The binder covers a patch of β-strands and two loops on a cold-shock domain (CSD) protein from Brucellaceae. The strands offer mostly hydrophobic side chains, one loop is rich in small and polar residues, and the other carries an aspartate.

Target sequence: MPLGKLKAWRNGYGFIETETGSDMFVHITAFQLAGEEPEVGAVYSYKNGIFKDKIIATHLKRVDEHGDG

Starting nanobody (VHH): QVQLQESGGGLVQPGGSLRLSCAASGGTISGSTMSWVRQAPGEGREWVSSIGHKGDITYYADSVKGRFTIARDNVKNTLYLLMDSLKSDDTAVYYCAKYDTEFEDGVKTHWGQGTQVTVSS

Predicted complex (target, then binder):
């Protein structure tokens, strides 16, 4: 499952730092659909998807820490 | 401006194999995440697989996991997709895609022209 850290946020969009070496674009609607708030520094799981001929992050879920690191 | 050209598609029987190539020119792929995306007739584009800059991080759509292998050769400036155990549902035009993150504008994706894969008995 892809994981990434929200590294930057602007009005309505941001970028997730990923293990691939590339940042992944994310739109505020992905957070709204997930019931999540964009928080720079937080880690999210996501799926790769296609929207308007762009590869984007979808299905975001905040990754909570629970003693297992 | 990078240009991407896919090749290796064709007609194959169910259970067969194909290797797709994506040759890049006018720019390098070595600093970018690369992806394969497919589009079946009358459908939207479907992300298939991605590979990180160094080739050590790979992701696959559930529909192809265990059957497809993505690989890259940064020296030859080429991306590959090895497709095994092909099914009729894999019939599509396969596109190579290169990610470039643009400041303030999101991500820019560079697309190839596509190569047709047809799985039919």
């Amino acid at each position: 499952m892809p994981l990434g850290k929200l590294k930057a946020w602007r009005n309505g969009y941001g970028f997730i730092e990923t293990e691939t070496g590339s940042d992944m674009f994310v739109h505020i609607t992905a957070f709204q659909l997930a019931g999540e708030e964009p928080e720079v520094g937080a880690v999210y799981s996501y799926k790769n998807g296609i929207f308007k001929d762009k590869i984007i992050a979808t299905h975001l879920k905040r990754v909570d820490e629970h003693g297992d690191g | 401006q990078v240009q991407l050209q896919e090749s290796g598609g064709g007609l194959v029987q169910p259970g067969g194999s194909l290797r797709l190539s994506c040759a890049a020119s006018g720019g390098t792929i070595s600093g970018s995440t690369m992806s394969w995306v497919r589009q079946a007739p009358g459908e939207g584009r479907e992300w298939v697989s991605s590979i990180g800059h160094k080739g050590d991080i790979t992701y696959y759509a559930d529909s192809v996991k265990g059957r497809f292998t993505i690989a890259r050769d940064n020296v030859k400036n080429t991306l590959y997709l090895l497709m095994d155990s092909l099914k009729s549902d894999d019939t599509a035009v396969y596109y190579c895609a290169k990610y470039d993150t643009e400041f303030e504008d999101g991500v820019k994706t560079h697309w190839g022209q596509g190569t047709q894969v047809t799985v039919s008995s």

Numbering runs sequentially along each chain and follows no antibody scheme. Every structure and binding effect described here is predicted by computation, not measured.

## Candidate 1: positions 103, 107 and 109

Three mutations enter the binder's CDR3: phenylalanine 103 to proline, valine 107 to asparagine and threonine 109 to asparagine. Phe103 has no lasting target contact, Val107 rests on target Phe25 and Lys54, and Thr109 grazes target Asp53, Lys54 and Ile55.

In a word, the prediction is better, and this becomes the baseline. Asn109 hydrogen-bonds to the backbone of target Ile55, Asn107 meets target Phe15, and Pro103 has no steady partner. Binder Thr33 gains bonds to the backbone of target Thr20 and Ser22, while binder His53 lets go of target Gly21 and Ser22. The new bonds may help, but no single mutation can be credited.

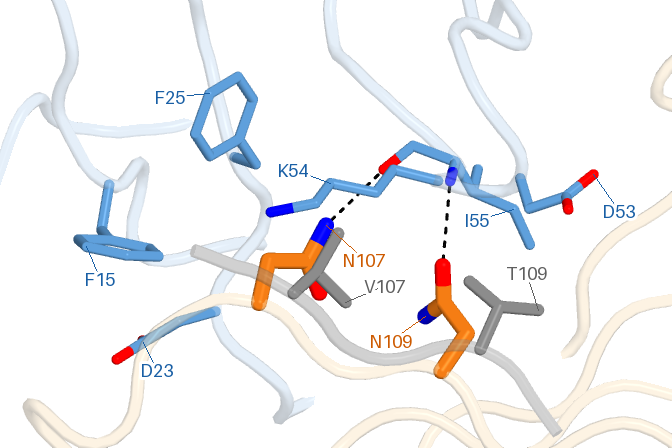
Valine 107 and threonine 109 to asparagine near target Phe15, Phe25, Lys54 and Ile55, with old side chains gray, new ones orange and target residues blue. In every panel, a dashed line is a polar contact in that particular model; the description keeps to bonds found in a majority of the models.

## Candidate 2: position 53

CDR2 histidine 53 goes to phenylalanine. His53 shares a backbone-to-backbone hydrogen bond with target Thr20.

When this is modeled, the complex is destabilized, so the baseline stays. Phe53 leans on target Gly21 but loses the backbone bond, perhaps because the larger, nonpolar ring shifts the loop.

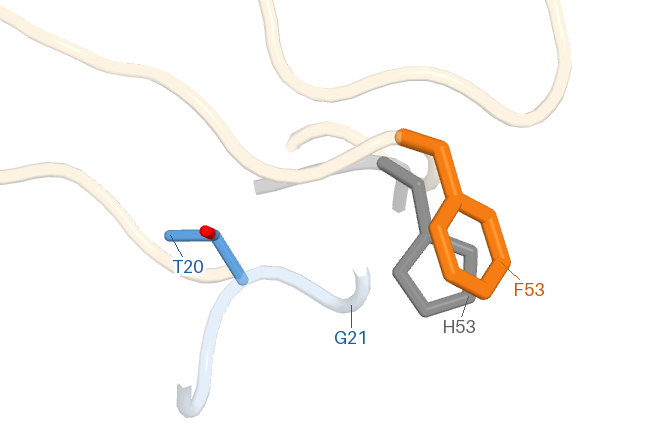
Histidine 53 to phenylalanine beside target Thr20 and Gly21.

## Candidate 3: position 53

The mutation is histidine 53 to proline, at the same backbone link to target Thr20.

The variant behaves as a severely compromised binder in the prediction and is dropped. No reliable bound arrangement emerges. Proline lacks an amide hydrogen and restricts the main chain, either of which could disrupt the link.

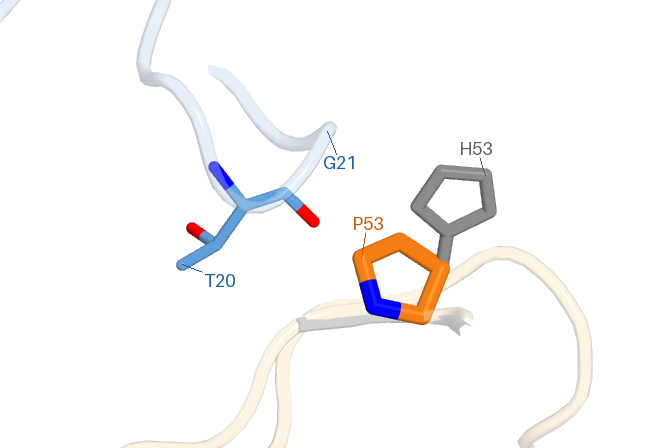
Histidine 53 to proline, laid onto the baseline pose near target Thr20 and Gly21.

## Candidate 4: position 53

Histidine 53 to alanine shortens the residue paired with target Thr20.

Introduced into the baseline, it produces a predicted loss in binding and is not kept. The backbone bond survives, but binder Thr33 loses its bond to the backbone of target Ser22. The histidine ring may help position neighboring contacts.

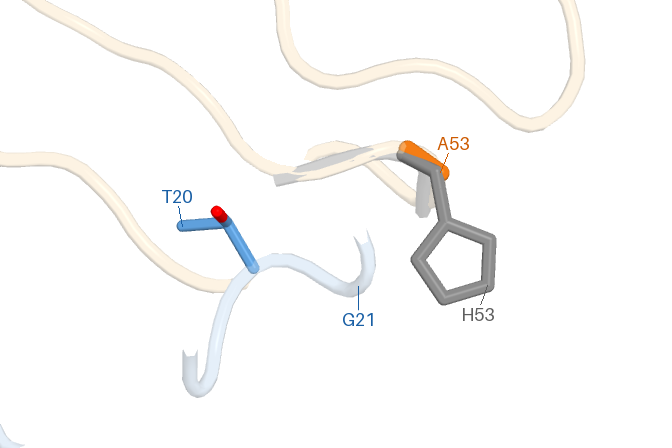
Histidine 53 to alanine beside target Thr20 and Gly21.

## Candidate 5: position 33

CDR1 threonine 33 goes to glutamate. Thr33 sits against target Thr20 and hydrogen-bonds with both the side chains and the backbone of target Thr20 and Ser22.

The short version: binding is expected to be far worse, and threonine stays. The model finds no convincing placement. A long, charged side chain probably cannot fit where a small hydroxyl nests against the loop.

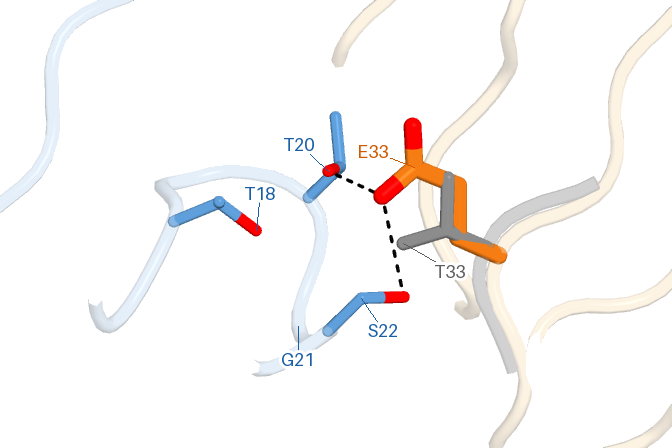
Threonine 33 to glutamate near target Thr18, Thr20, Gly21 and Ser22.

## Candidate 6: position 99

CDR3 tyrosine 99 goes to leucine. Tyr99 lies against target Ser22, Met24 and Ile55.

If I had to sum up the prediction in a word, it would be better, and Leu99 joins the baseline. It keeps the contact with target Ile55, and its backbone bonds to target Ser22. Binder His53 settles onto target Thr20 and Gly21, although binder Arg45, Tyr59 and Trp111 give up some contact. The smaller hydrophobic side chain may let the target loop seat more closely.

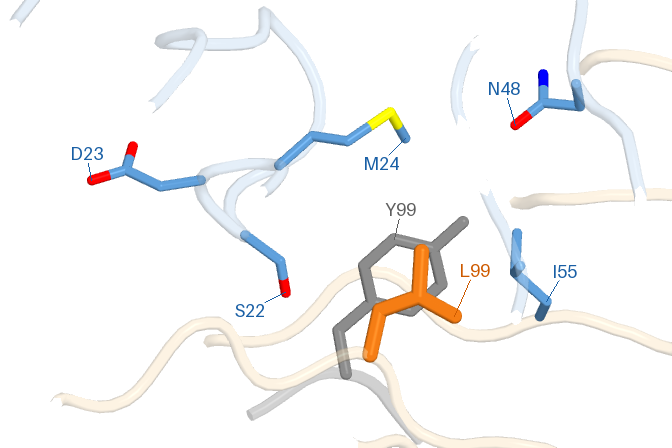
Tyrosine 99 to leucine among target Ser22, Met24 and Ile55.

## Candidate 7: position 33

Threonine 33 to valine changes the residue hydrogen-bonded to target Thr20 and Ser22.

Once modeled, the complex is strongly destabilized, with no dependable pose, and the mutation is discarded. Valine has nearly threonine's shape, with a methyl in place of the hydroxyl, which suggests that hydrogen bonding is what matters here.

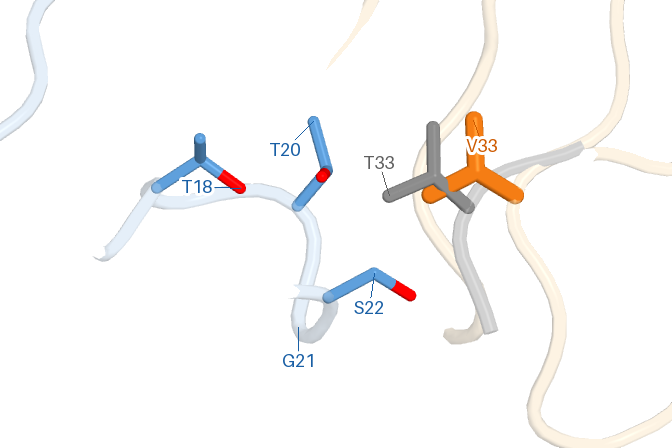
Threonine 33 to valine near target Thr20, Gly21 and Ser22.

## Candidate 8: position 31

CDR1 glycine 31 goes to glutamine. Gly31 only brushes target Gly21 and Ser22.

The variant is predicted to bind about as well as the baseline, which stays unchanged. Gln31 just reaches target Gly21, so the added side chain probably points toward solvent.

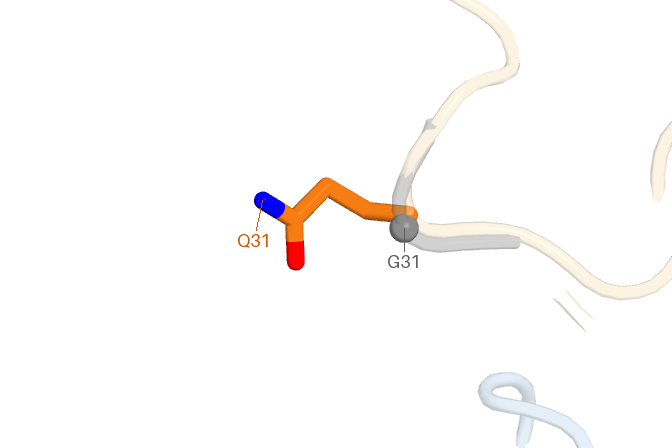
Glycine 31 to glutamine, with no target residue close enough to draw.

## Candidate 9: position 50

CDR2 serine 50 goes to tyrosine. Ser50 makes faint contact with target Asn48.

Placed in the baseline, the mutation produces a large loss in computed binding and is set aside. There is no trustworthy complex to inspect, but an aromatic ring may simply overfill the space that serine occupies.

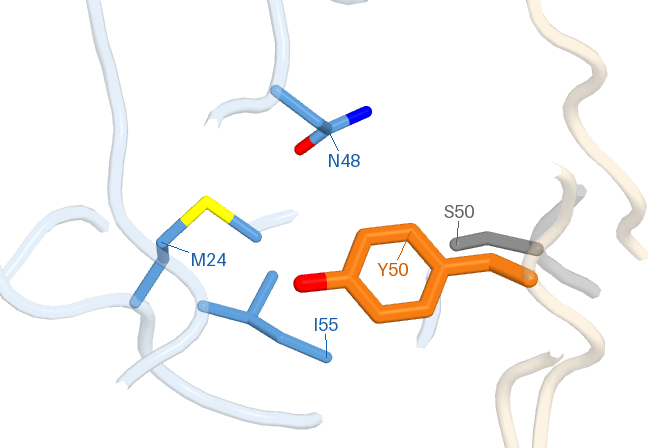
Serine 50 to tyrosine near target Met24, Asn48 and Ile55.

## Candidate 10: positions 33, 101 and 107

This combines threonine 33 to histidine, threonine 101 to phenylalanine and asparagine 107 to tryptophan. Thr33 bonds to target Thr20 and Ser22, CDR3 Thr101 bonds to the backbone of target Asp23, and Asn107 now rests on target Phe25.

In short, the prediction is much worse binding, and none is kept. The binder has no well-defined placement. Rings replace small polar groups throughout, and the change at position 33 could suffice, though the effects cannot be separated.

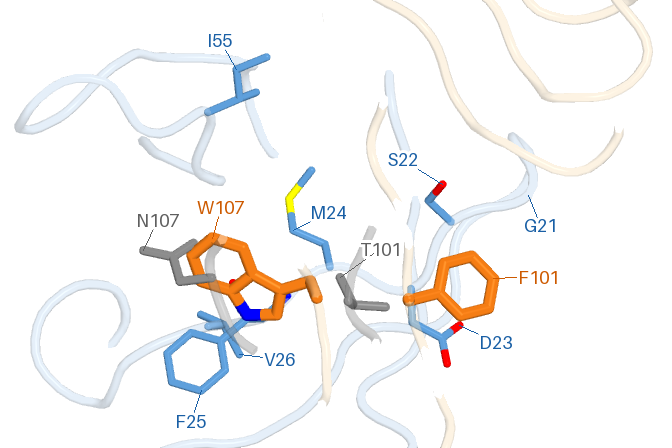
Asparagine 107 to tryptophan and threonine 101 to phenylalanine, laid onto the baseline pose near target Asp23, Met24 and Phe25.

## Candidate 11: positions 33, 53 and 59

The mutations are threonine 33 to glutamate, histidine 53 to proline and tyrosine 59 to phenylalanine. Thr33 and His53 hold the target loop from Thr20 to Ser22, and CDR2 Tyr59 touches target Pro2.

Summed up, the prediction is far worse, with no credible pose, and the baseline stands. Glu33 and Pro53 each fare very poorly alone, so this says little about Phe59.

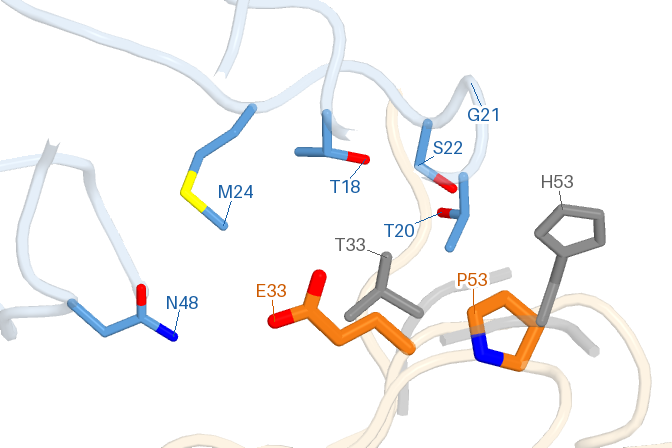
Threonine 33 to glutamate and histidine 53 to proline near target Thr20, Gly21 and Ser22.

## Candidate 12: position 53

Histidine 53 to proline returns alone, now in the Leu99 baseline. Here His53 lies against target Thr20 and Gly21 as well as making its backbone bond.

The modeled complex is again greatly destabilized, and histidine stays. No settled pose appears, suggesting that proline's backbone problem persists with either residue at binder position 99.

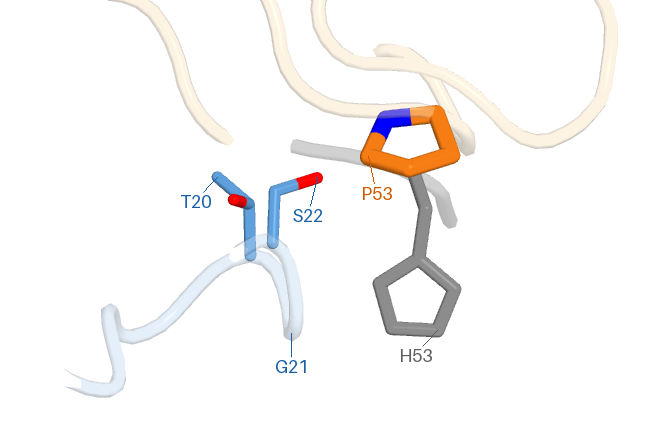
Histidine 53 to proline beside target Thr20, Gly21 and Ser22.

## Candidate 13: position 109

Asparagine 109 goes to isoleucine. In this baseline, Asn109 rests against target Ile55.

The variant behaves as a much weaker binder in the model, lacks a reliable placement and is dropped. Despite the hydrophobic neighbor, this position may need a polar group facing the target backbone, as seen in candidate 1.

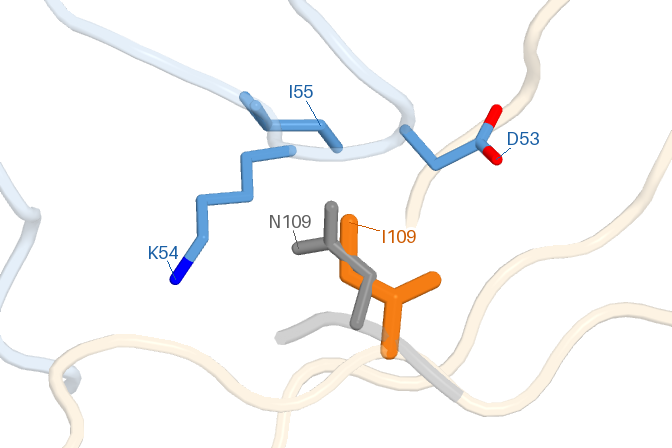
Asparagine 109 to isoleucine near target Asp53, Lys54 and Ile55.

## Candidate 14: position 52

CDR2 glycine 52 goes to glutamine. Gly52 skims target Thr20.

Added to the baseline, this produces a steep predicted loss in binding, so glycine remains. The bound arrangement is unresolved. A side chain here could crowd the target loop or distort the backbone next to binder His53.

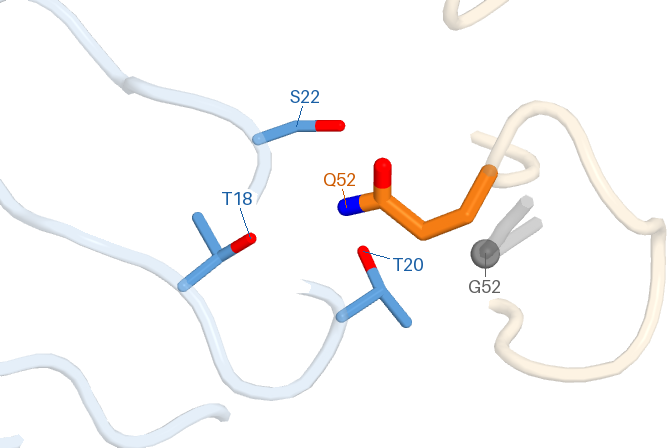
Glycine 52 to glutamine near target Thr18, Thr20 and Ser22.

## Candidate 15: positions 31, 59 and 101

This combines glycine 31 to threonine, tyrosine 59 to methionine and threonine 101 to isoleucine. Gly31 grazes target Gly21 and Ser22, Tyr59 meets target Pro2, and Thr101 bonds to the backbone of target Asp23.

The short version: far worse predicted binding, no clear pose and no change of baseline. Losing the Thr101 hydroxyl is a plausible cause, but no candidate isolates it.

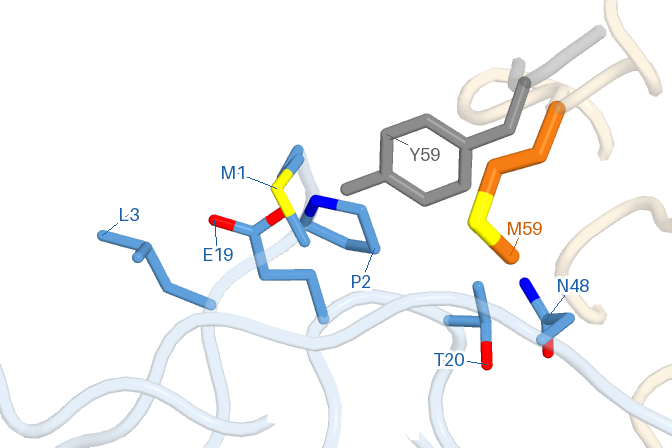
Tyrosine 59 to methionine near target Pro2, Glu19 and Thr20.

## Candidate 16: position 32

CDR1 serine 32 goes to arginine. Ser32 has only glancing contact with target Thr20 and Ser22.

In two words, the prediction is far better, and Arg32 enters the baseline. The arginine itself only skirts target Thr20, Gly21 and Ser22, so its own contacts do not explain the gain. Elsewhere, binder Thr33 regains a bond to target Ser22, binder Thr101 reaches target Phe25, and binder Pro103 meets target Lys7. The effect may be indirect, through loop positioning or attraction to the acidic residues of that target loop.

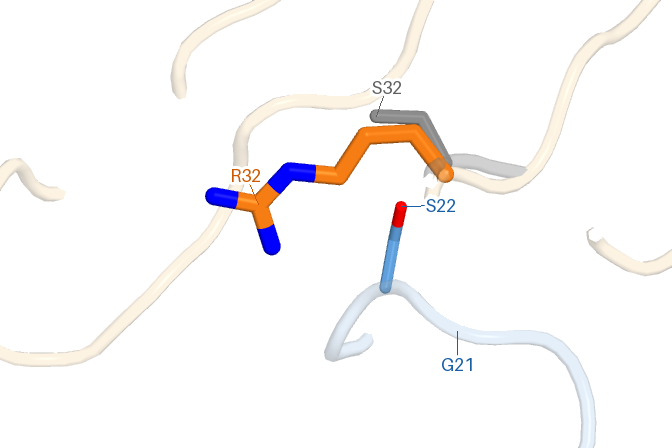
Serine 32 to arginine beside target Gly21 and Ser22.

## Candidate 17: position 59

Tyrosine 59 to tryptophan enlarges the ring that rests on target Pro2.

When it is modeled, the complex is destabilized, and tyrosine stays. Trp59 touches target Pro2, Thr20 and Asn48, and both it and binder Ser50 hydrogen-bond to that asparagine. However, binder Thr33 loses its packing against target Thr20, as does binder Ile57 against target Glu19. The bigger ring may gain its contacts by displacing more useful ones.

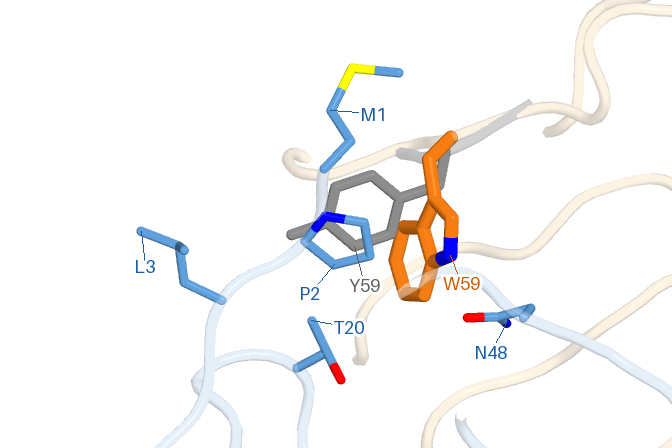
Tyrosine 59 to tryptophan near target Pro2, Thr20 and Asn48.

## Candidate 18: position 107

Asparagine 107 goes to leucine. Asn107 now lies on target Phe25, bonds through its backbone to target Lys54, and bonds through its side chain to the backbone of target Ile55.

The variant behaves as a badly compromised binder in the prediction and is not kept. Leu107 contacts target Phe15, Met24 and Phe25, but those hydrogen bonds vanish. Binder Thr101 also loses target Phe15, Phe25 and its backbone pairing with target Asp23. Hydrophobic contact apparently cannot replace the polar anchoring of CDR3.

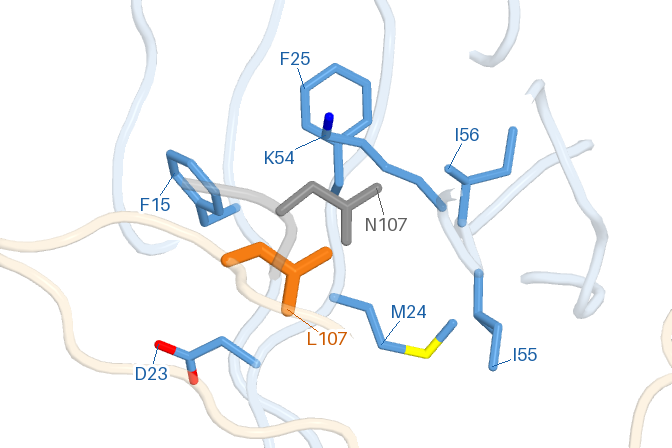
Asparagine 107 to leucine among target Phe15, Met24, Phe25, Lys54 and Ile55.

## Candidate 19: positions 99, 103 and 107

The mutations are leucine 99 to asparagine, proline 103 to lysine and asparagine 107 to isoleucine. Leu99 contacts target Ser22 and Ile55, Pro103 sits on target Lys7, Ala8 and Phe15, and Asn107 engages target Phe25, Lys54 and Ile55.

Introduced together, they produce a large loss in predicted binding, and the baseline holds. Asn99 keeps its backbone bond but leaves target Ile55, and Lys103 hardly reaches target Phe15. Ile107 adds packing but loses the bond to the backbone of target Ile55. Any of these could contribute, and the last echoes the leucine result.

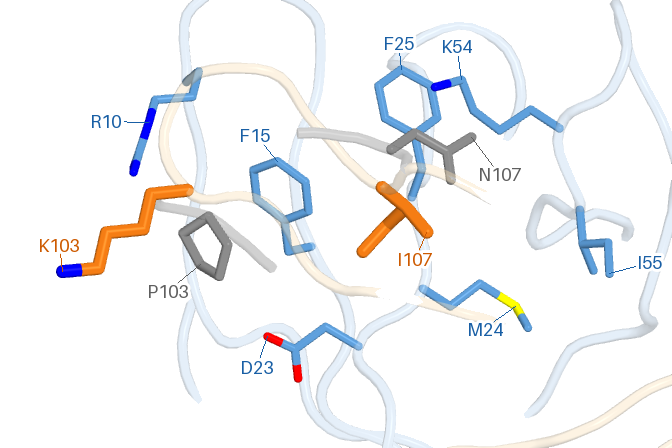
Asparagine 107 to isoleucine and proline 103 to lysine near target Phe15, Phe25, Lys54 and Ile55.

## The best design and what the target favors

Candidate 16 ranks highest, with predicted binding far better than the start. It carries Arg32, Leu99, Pro103, Asn107 and Asn109.

Final sequence: QVQLQESGGGLVQPGGSLRLSCAASGGTISGRTMSWVRQAPGEGREWVSSIGHKGDITYYADSVKGRFTIARDNVKNTLYLLMDSLKSDDTAVYYCAKLDTEPEDGNKNHWGQGTQVTVSS

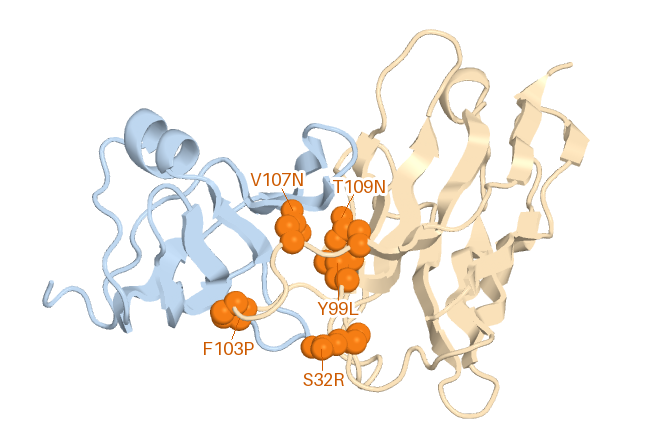
The whole final complex, with the target pale blue, the binder pale orange and side chains that differ from the start as orange spheres.

At the target loop from Thr20 to Asp23, the predictions favor a close, hydrogen-bonded fit. The binder supplies it with the Thr33 hydroxyl and the backbones of His53, Leu99 and Thr101, with arginine preferred alongside at position 32.

On the target strands, they favor compact hydrophobic residues, with binder Leu99 on target Ile55 and binder Pro103 on target Phe15, while binder Asn107 and Asn109 offer amides to the backbone of target Ile55. The binder framework also takes part: Val37 and Trp47 cover target Ile50, Arg45 forms a salt bridge with target Asp53, and Trp111 bonds to that aspartate's backbone.

In the binder, the predictions argue against replacing Thr33 or His53, adding bulk at positions 50, 52 or 59, and putting purely hydrophobic side chains at 107 or 109. They favor preserving the hydrogen bonds to the target's backbone over adding contact that disturbs them.